Target, an MliC family protein from Ahrensia kielensis: MINQLPKIAYTAAMLGVLAGCESIDQEPSNARQFAQTTSVKIYKYTCNEGIPLTLRFEETGGNSFVTWTHDGFSGARLPQVRSGSGSRYAANGYEIHSKGNSVYLNLRGIVDNCRR

Starting binder, a nanobody: EVQLVESGGGLVQPGGSLRLSCAASGVTSSNSAMGWFRQAPGKGREFVATHRTLLGRGRTNYADSVKGRFTISRDNAGNSVYLQMNSLRAEDTAVYYCLFVEIPLGGDAELPAYWGQGTQVTVSS

In silico complex, binder last:
């Protein structure tokens, strides 16, 4: 049992692994980061003339957003806004309104109706 | 940069036909949509029809109220759009606005949108 103490002390001195201690300091930061959850749901729809629509719904920290791809092009992420029914996302002349299996979109004048 | 000039509006009897034209100038992109919205007195601007070209693919879409009566077409260069309006009804009376939307590749940019000054269509006996 005598041989263990000198080697352990020697190993502890080599743990001038201040990097190891810095890894421990990251735990509170990681805990705060992990307390903020992100939920993502992806739905695919068929629009007029068979045009594909993909909607990526994201919820982060109590805020809801959608990212969209319509016939292979995408635009800016849209924040959720108030609506009487369904889920409505709008900014800067863009609008996506999801209700049940149906979606209405207006992308600065490009209008479509889609369903899944 | 993009400027739009509508033409072809006028007075027509119910059941008649009109053809609207819209010419775009200053166009720099082959990926774009052109189309028509309309606004009747006391109402908001409502979608009528669009023609979109993306990566060489053309797509059309119509409001339910005009399907089977209106036909949108676009010239080969993509700088002019036409709306053939048949079987016109009193409820089609409105100012018709041309729309041009540029579709930049890359995903995160706003789609630049340009509107014409409008052309009056009146359907009255």
């Amino acid at each position: 049992m005598i041989n263990q103490l000198p080697k352990i002390a020697y190993t502890a001195a080599m743990l001038g692994v201040l990097a190891g201690c810095e890894s421990i300091d990251q735990e509170p930061s990681n805990a705060r980061q992990f307390a903020q959850t992100t939920s993502v749901k992806i739905y695919k729809y068929t629009c007029n003339e068979g045009i594909p629509l993909t909607l990526r719904f994201e919820e982060t920290g109590g805020n809801s957003f959608v990212t969209w791809t319509h016939d292979g092009f995408s635009g800016a992420r849209l924040p959720q806004v108030r609506s009487g029914s369904g889920s409505r996302y709008a900014a800067n002349g863009y609008e996506i309104h999801s209700k049940g299996n149906s979606v209405y979109l207006n992308l600065r004048g490009i209008v479509d109706n889609c369903r899944r | 940069e993009v400027q739009l000039v509508e033409s072809g509006g006028g007075l027509v009897q119910p059941g008649g036909s009109l053809r609207l034209s819209c010419a775009a100038s200053g166009v720099t992109s082959s990926n774009s949509a052109m189309g028509w919205f309309r606004q009747a007195p006391g109402k908001g601007r409502e979608f009528v029809a669009t023609h979109r070209t993306l990566l060489g693919r053309g797509r059309t879409n119509y409001a339910d109220s005009v399907k089977g009566r209106f036909t949108i077409s676009r010239d080969n260069a993509g700088n002019s759009v036409y709306l053939q309006m048949n079987s016109l009804r009193a409820e089609d009376t409105a100012v018709y606005y041309c729309l041009f939307v540029e579709i930049p590749l890359g995903g995160d940019a706003e789609l630049p949108a340009y509107w014409g000054q409008g052309t009056q269509v009146t359907v009255s006996s």

Residues are numbered sequentially along each chain, without an antibody numbering scheme. The target site comprised strand residues, including Ile51, His70, Tyr94, Leu107, Ile110 and Val111, and loop residues, including Glu49, Asp71, Phe73, Arg108 and Gly109. The binder's CDR2 faced the acidic Glu49 and Asp71, its CDR3 lay against Phe73, Tyr94 and Arg108 to Ile110, and CDR1 and the framework added further contacts. All structures were modelled, and every binding outcome is a prediction drawn from them rather than a measurement.

## Trial 1

In the binder's CDR3, Leu99 was changed to Ile and Ile103 to Phe. Leu99 had packed on target Gly109, and Ile103 on target Phe73 and Ile110. With both edits in place, the binder was predicted to bind worse. No reliable pose emerged, so contacts could not explain the loss, and the starting design was retained.

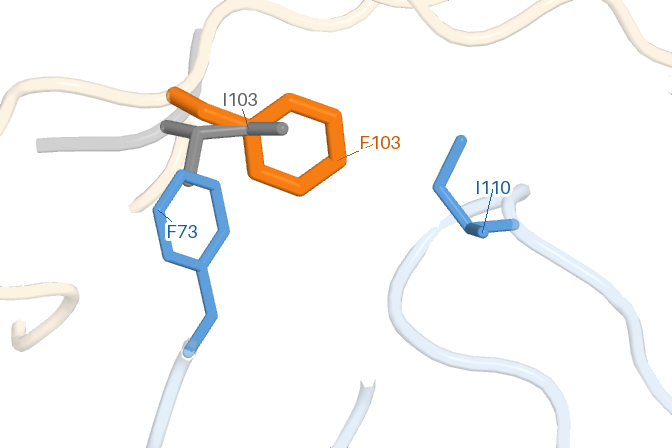
Binder Ile103 to Phe beside target Phe73 and Ile110, with the old side chain gray, the new one orange and target residues blue. In every panel, a dashed line is a polar contact in that particular model; some don't hold up in repeat predictions, and the text doesn't count them.

## Trial 2

The CDR3 edits were Ile103 to Lys and Ala113 to Tyr. Ile103 had rested on target Phe73 and Ile110, while Ala113 only grazed target Arg108. The predicted result was a loss of binding, and the pair was dropped. The complex could not be modelled with confidence. A charge against hydrophobic residues may have been costly, but the added bulk of tyrosine could also have contributed.

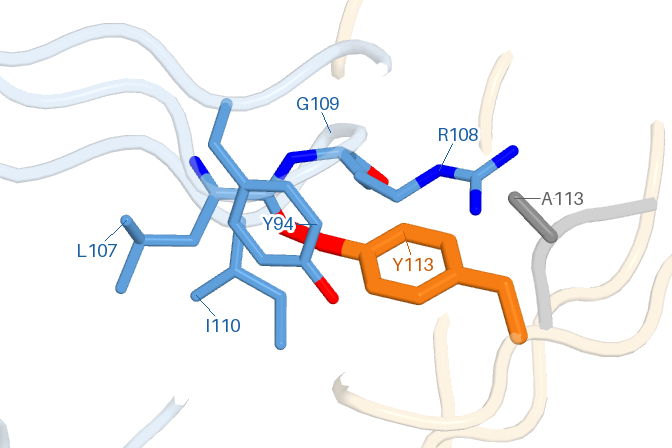
Binder Ala113 to Tyr, with target Tyr94 and Leu107 to Ile110.

## Trial 3

The edit was Leu111 to Met in CDR3. The leucine had packed on target Phe73 and Tyr94, with backbone hydrogen bonds to Tyr94 and Arg108. The edit raised predicted affinity and was carried forward. Methionine kept those contacts and also reached target Leu107 and Ile110, although binder Arg52 stopped packing on target Asp71. The longer, flexible side chain probably filled this hydrophobic patch more completely.

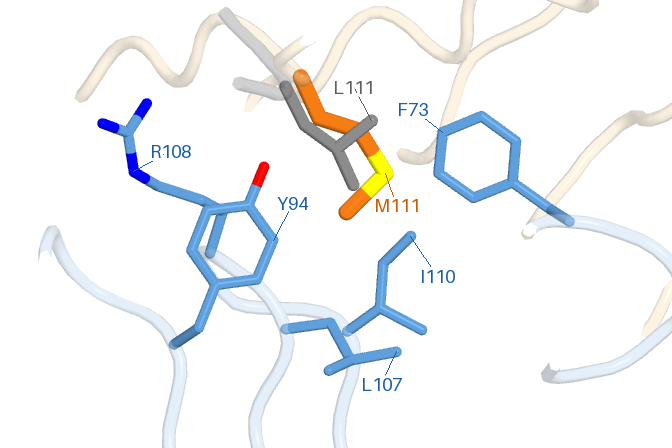
Binder Leu111 to Met among target Phe73, Tyr94, Leu107, Arg108 and Ile110.

## Trial 4

Glu110 in CDR3, which packed on target Arg108 and formed a salt bridge with it, was changed to Asn. With this edit, the binder was predicted to bind about as well as the best design so far, which was retained. Asparagine hydrogen-bonded to target Tyr94 and Arg108, plausibly compensating for the lost charge pair.

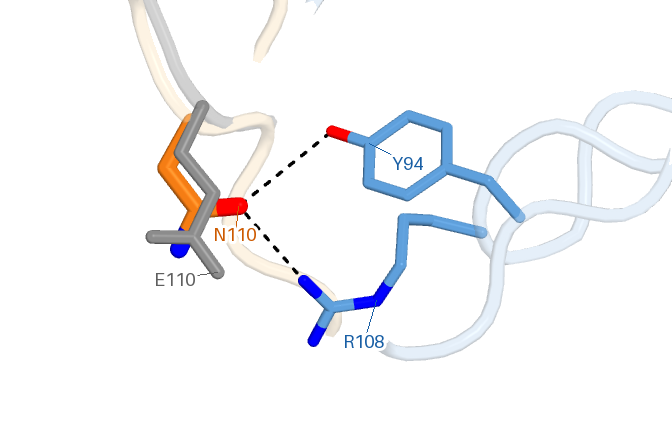
Binder Glu110 to Asn beside target Tyr94 and Arg108.

## Trial 5

Arg59 in CDR2 was changed to His, and Asp108 in CDR3 to His. Arg59 had packed on target Glu49 and Ile51 and formed a salt bridge with Asp71; Asp108 had only brushed target Ser74 to Ala76. The modelled result was improved binding, and both edits were kept. His59 gave up the salt bridge but preserved the packing and hydrogen-bonded to Glu49, while His108 made no lasting contact. This suggested a gain at position 59, although neither edit was tested alone.

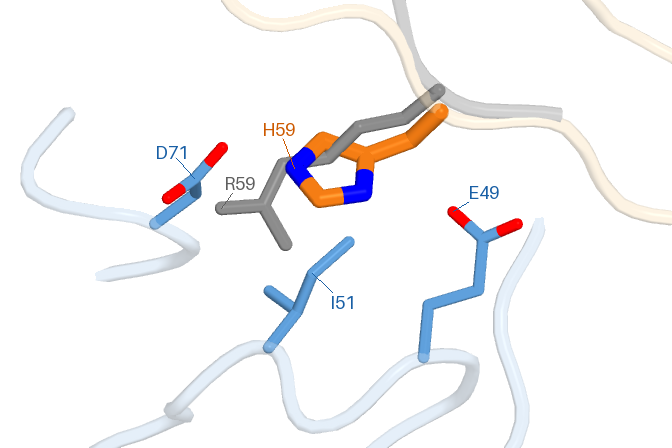
Binder Arg59 to His with target Glu49, Ile51 and Asp71.

## Trial 6

Met111 in CDR3, which packed on target Phe73, Tyr94, Leu107 and Ile110, was changed to Gln. Predicted affinity fell sharply, and methionine was retained. Glutamine kept the backbone hydrogen bonds and added a bond to the backbone of target Leu107, but the packing disappeared, as did that of binder Pro104 on Phe73. Since the two side chains are similar in length, hydrophobic character appeared to be what mattered.

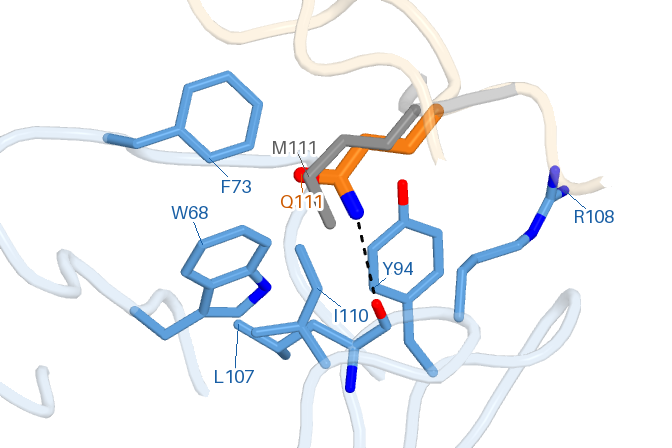
Binder Met111 to Gln among target Trp68, Phe73, Tyr94, Leu107, Arg108 and Ile110.

## Trial 7

The edits were His59 to Ala in CDR2 and Ala113 to Gly in CDR3. His59 had hydrogen-bonded to target Glu49 and packed on Glu49 and Ile51, while Ala113 lay at the edge of target Arg108. This binder was predicted to bind far worse and was discarded. Ala59 scarcely reached its neighbours, and Gly113 made no steady contact. Losing the histidine's interactions was a likely cause, though glycine may also have loosened CDR3.

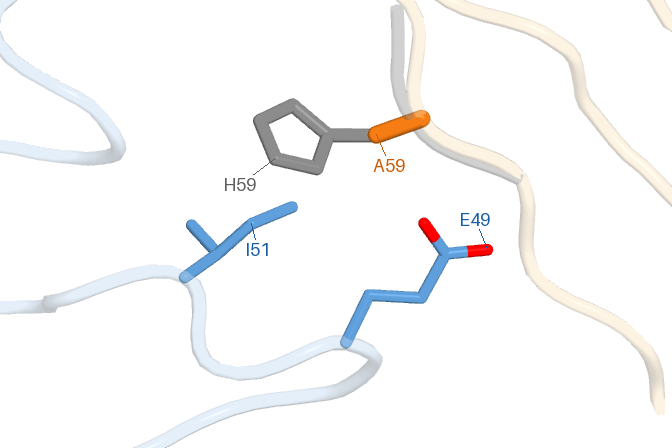
Binder His59 to Ala near target Glu49 and Ile51, with the old binder laid onto the new pose.

## Trial 8

Glu110 in CDR3, the salt-bridge partner of target Arg108, was changed to Asp. The prediction was essentially no change in binding, and the edit was not adopted here. Aspartate kept the salt bridge and added a hydrogen bond to target Tyr94. Together with trial 4, this suggested that the position accepted several polar side chains, charged or neutral.

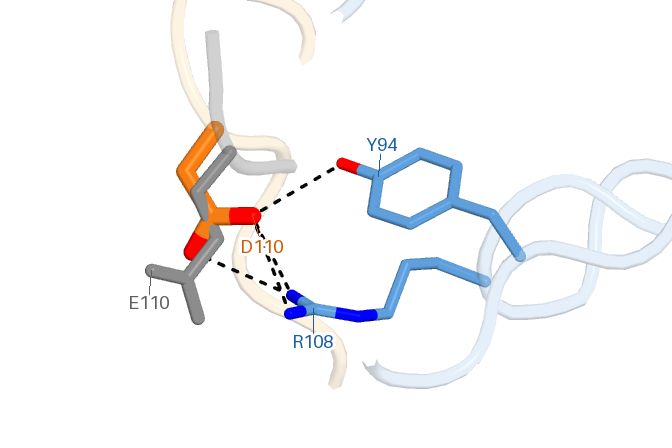
Binder Glu110 to Asp near target Tyr94 and Arg108, with the old binder laid onto the new pose.

## Trial 9

Ile103 in CDR3, which lay on target Phe73 and Ile110, was changed to Thr. The edit greatly lowered predicted affinity and was dropped. Threonine touched Phe73 but no longer packed on Ile110. Binder Pro104 and Met111 also lost contact with Phe73, while binder Arg52 and Leu54 gained it. The smaller, more polar side chain probably disturbed the whole hydrophobic cluster.

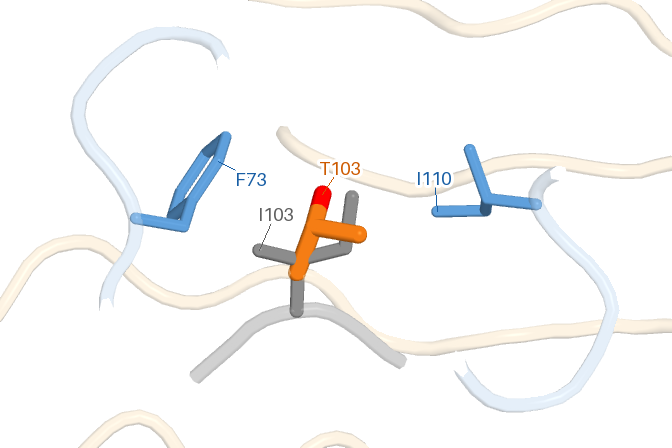
Binder Ile103 to Thr beside target Phe73 and Ile110.

## Trial 10

The CDR3 edits were Val101 to Thr and Pro104 to Ser. Val101 had packed on target Arg108, and Pro104 on target Phe73. With these edits, weaker binding was predicted, and neither was kept. Thr101 still packed on Arg108 and hydrogen-bonded to its backbone, but Ser104 hardly met Phe73. Binder Arg52 also lost its bond to target His70, and Met111 its packing on target Ile110. Reduced nonpolar contact or a less rigid loop may have outweighed the new bond.

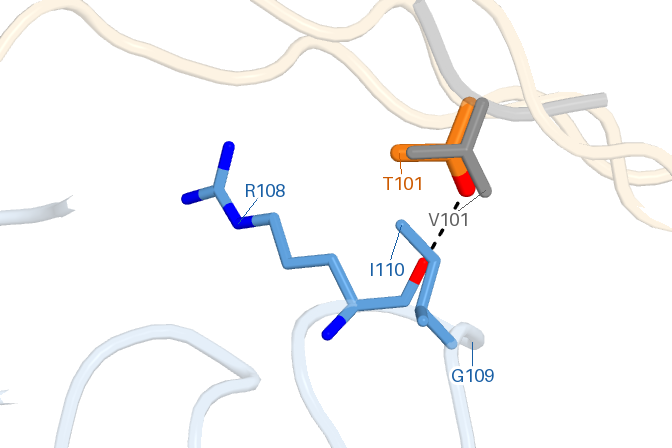
Binder Val101 to Thr with target Arg108, Gly109 and Ile110.

## Trial 11

Val101 and Ile103 in CDR3 were both changed to Phe. The valine had contacted target Arg108, and the isoleucine target Phe73 and Ile110. The computed result was a large loss of binding, and the pair was rejected. No dependable pose was obtained, so crowding by the aromatic rings remained only a possible explanation.

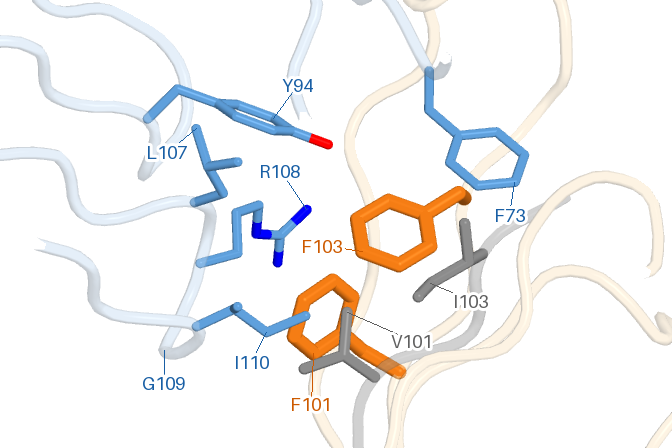
Binder Val101 to Phe and Ile103 to Phe, with target Phe73, Tyr94 and Leu107 to Ile110.

## Trial 12

The CDR2 edits were Thr50 to Arg and Arg52 to Lys. Thr50 had lightly touched target Gly109. Arg52 had hydrogen-bonded to target His70, packed on Asp71 and Ile110, and formed a salt bridge with Asp71. The edits lowered predicted affinity substantially and were discarded. The model gave no trustworthy placement. Arginine may have been too large for position 50, or lysine may have lacked the flat contact surface of Arg52.

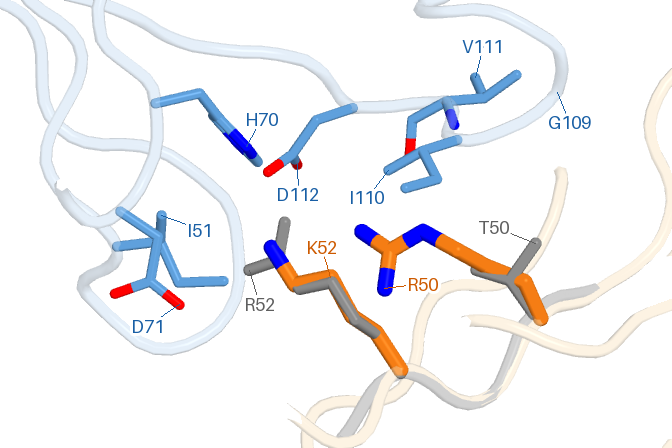
Binder Thr50 to Arg and Arg52 to Lys, laid onto the earlier design's pose, with target Ile51, His70, Asp71 and Gly109 to Asp112.

## Trial 13

Arg52 in CDR2 was changed to Tyr, and Glu110 in CDR3 to Asp. Arg52 had contacted target His70, Asp71 and Ile110, and Glu110 had paired with target Arg108. The binder was predicted to bind better, and both edits were carried forward. Tyr52 packed on target Ile51, His70, Asp71, Phe73 and Ile110 and hydrogen-bonded to Asp71, which also gained a bond from binder His59. Asp110 made the same contacts as in trial 8, where it was neutral alone. The gain therefore probably came from tyrosine, whose ring covered nonpolar surface while retaining a polar link to Asp71.

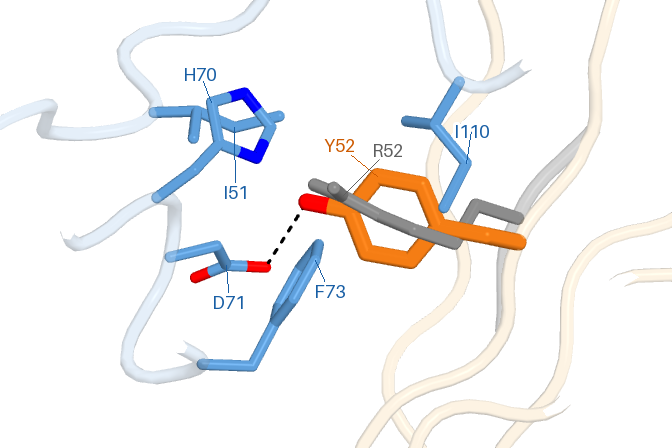
Binder Arg52 to Tyr among target Ile51, His70, Asp71, Phe73 and Ile110.

## Trial 14

The CDR3 edits were Leu99 to Gln and Gly107 to Leu. Leu99 had packed on target Gly109, and Gly107 had skimmed target Ser74. The expected result was weaker binding, so neither was kept. Gln99 traded its packing for a hydrogen bond to the backbone of target Arg108, and Leu107 remained marginal. Binder Tyr52 lost contact with target Phe73, and Ala113 with Arg108. The lost packing may have been responsible, as may removal of a flexible glycine.

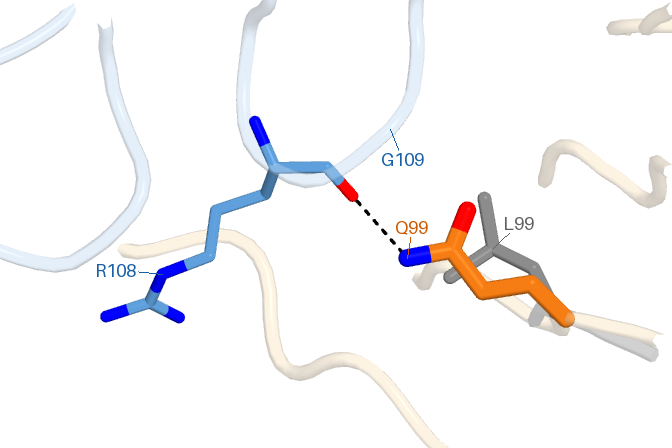
Binder Leu99 to Gln beside target Arg108 and Gly109.

## Trial 15

Leu54 in CDR2 was changed to His, and Pro112 in CDR3 to Ser. Leu54 had packed on target Asp71 and Phe73, while Pro112 made slight contact with target Arg108. The edits reduced predicted affinity and were dropped. His54 hydrogen-bonded to the side chain and backbone of Asp71, but both it and binder Tyr52 ceased packing on Phe73, and binder His59 lost its bond to Asp71. Ser112 had no stable contact. The new bonds apparently did not offset these losses, although removing the proline may also have mattered.

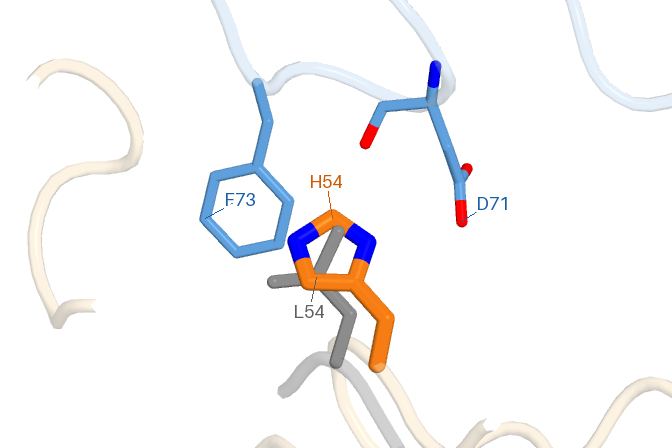
Binder Leu54 to His with target Asp71 and Phe73.

## Final design

The best design overall came from trial 13 and carried Arg52 to Tyr, Arg59 to His, Asp108 to His, Glu110 to Asp and Leu111 to Met. It was predicted to bind far better than the starting design, with a confidently modelled interface.

Final sequence: EVQLVESGGGLVQPGGSLRLSCAASGVTSSNSAMGWFRQAPGKGREFVATHYTLLGRGHTNYADSVKGRFTISRDNAGNSVYLQMNSLRAEDTAVYYCLFVEIPLGGHADMPAYWGQGTQVTVSS

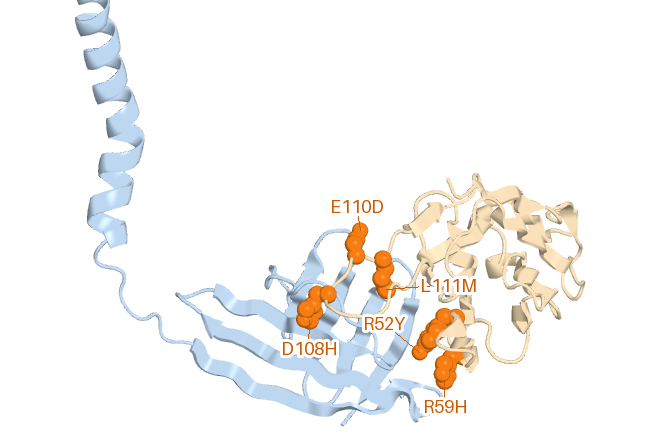
The final complex, with the target pale blue, the binder pale orange and side chains that differ from the start as orange spheres.

## What the predictions favored

The predictions favored hydrophobic coverage of target Phe73, Tyr94, Leu107 and Ile110. Methionine at binder position 111 and isoleucine at 103 were central, since a polar replacement at either caused a large predicted loss. Near target Glu49, Ile51 and Asp71, the preferred design used tyrosine at binder position 52 and histidine at 59, rings that both packed and hydrogen-bonded. Binder position 110, facing target Arg108, accepted Glu, Asp or Asn.

Binder Leu54, Leu99, Val101 and Pro104 appeared worth preserving, although they were changed only in paired edits. Contacts from binder Ala33, Phe37, Phe47, Arg57, Thr60 and Asn61 persisted but were untested. The predictions argued against trading nonpolar packing for extra hydrogen bonds and, less certainly, against placing bulky or charged side chains at binder position 103.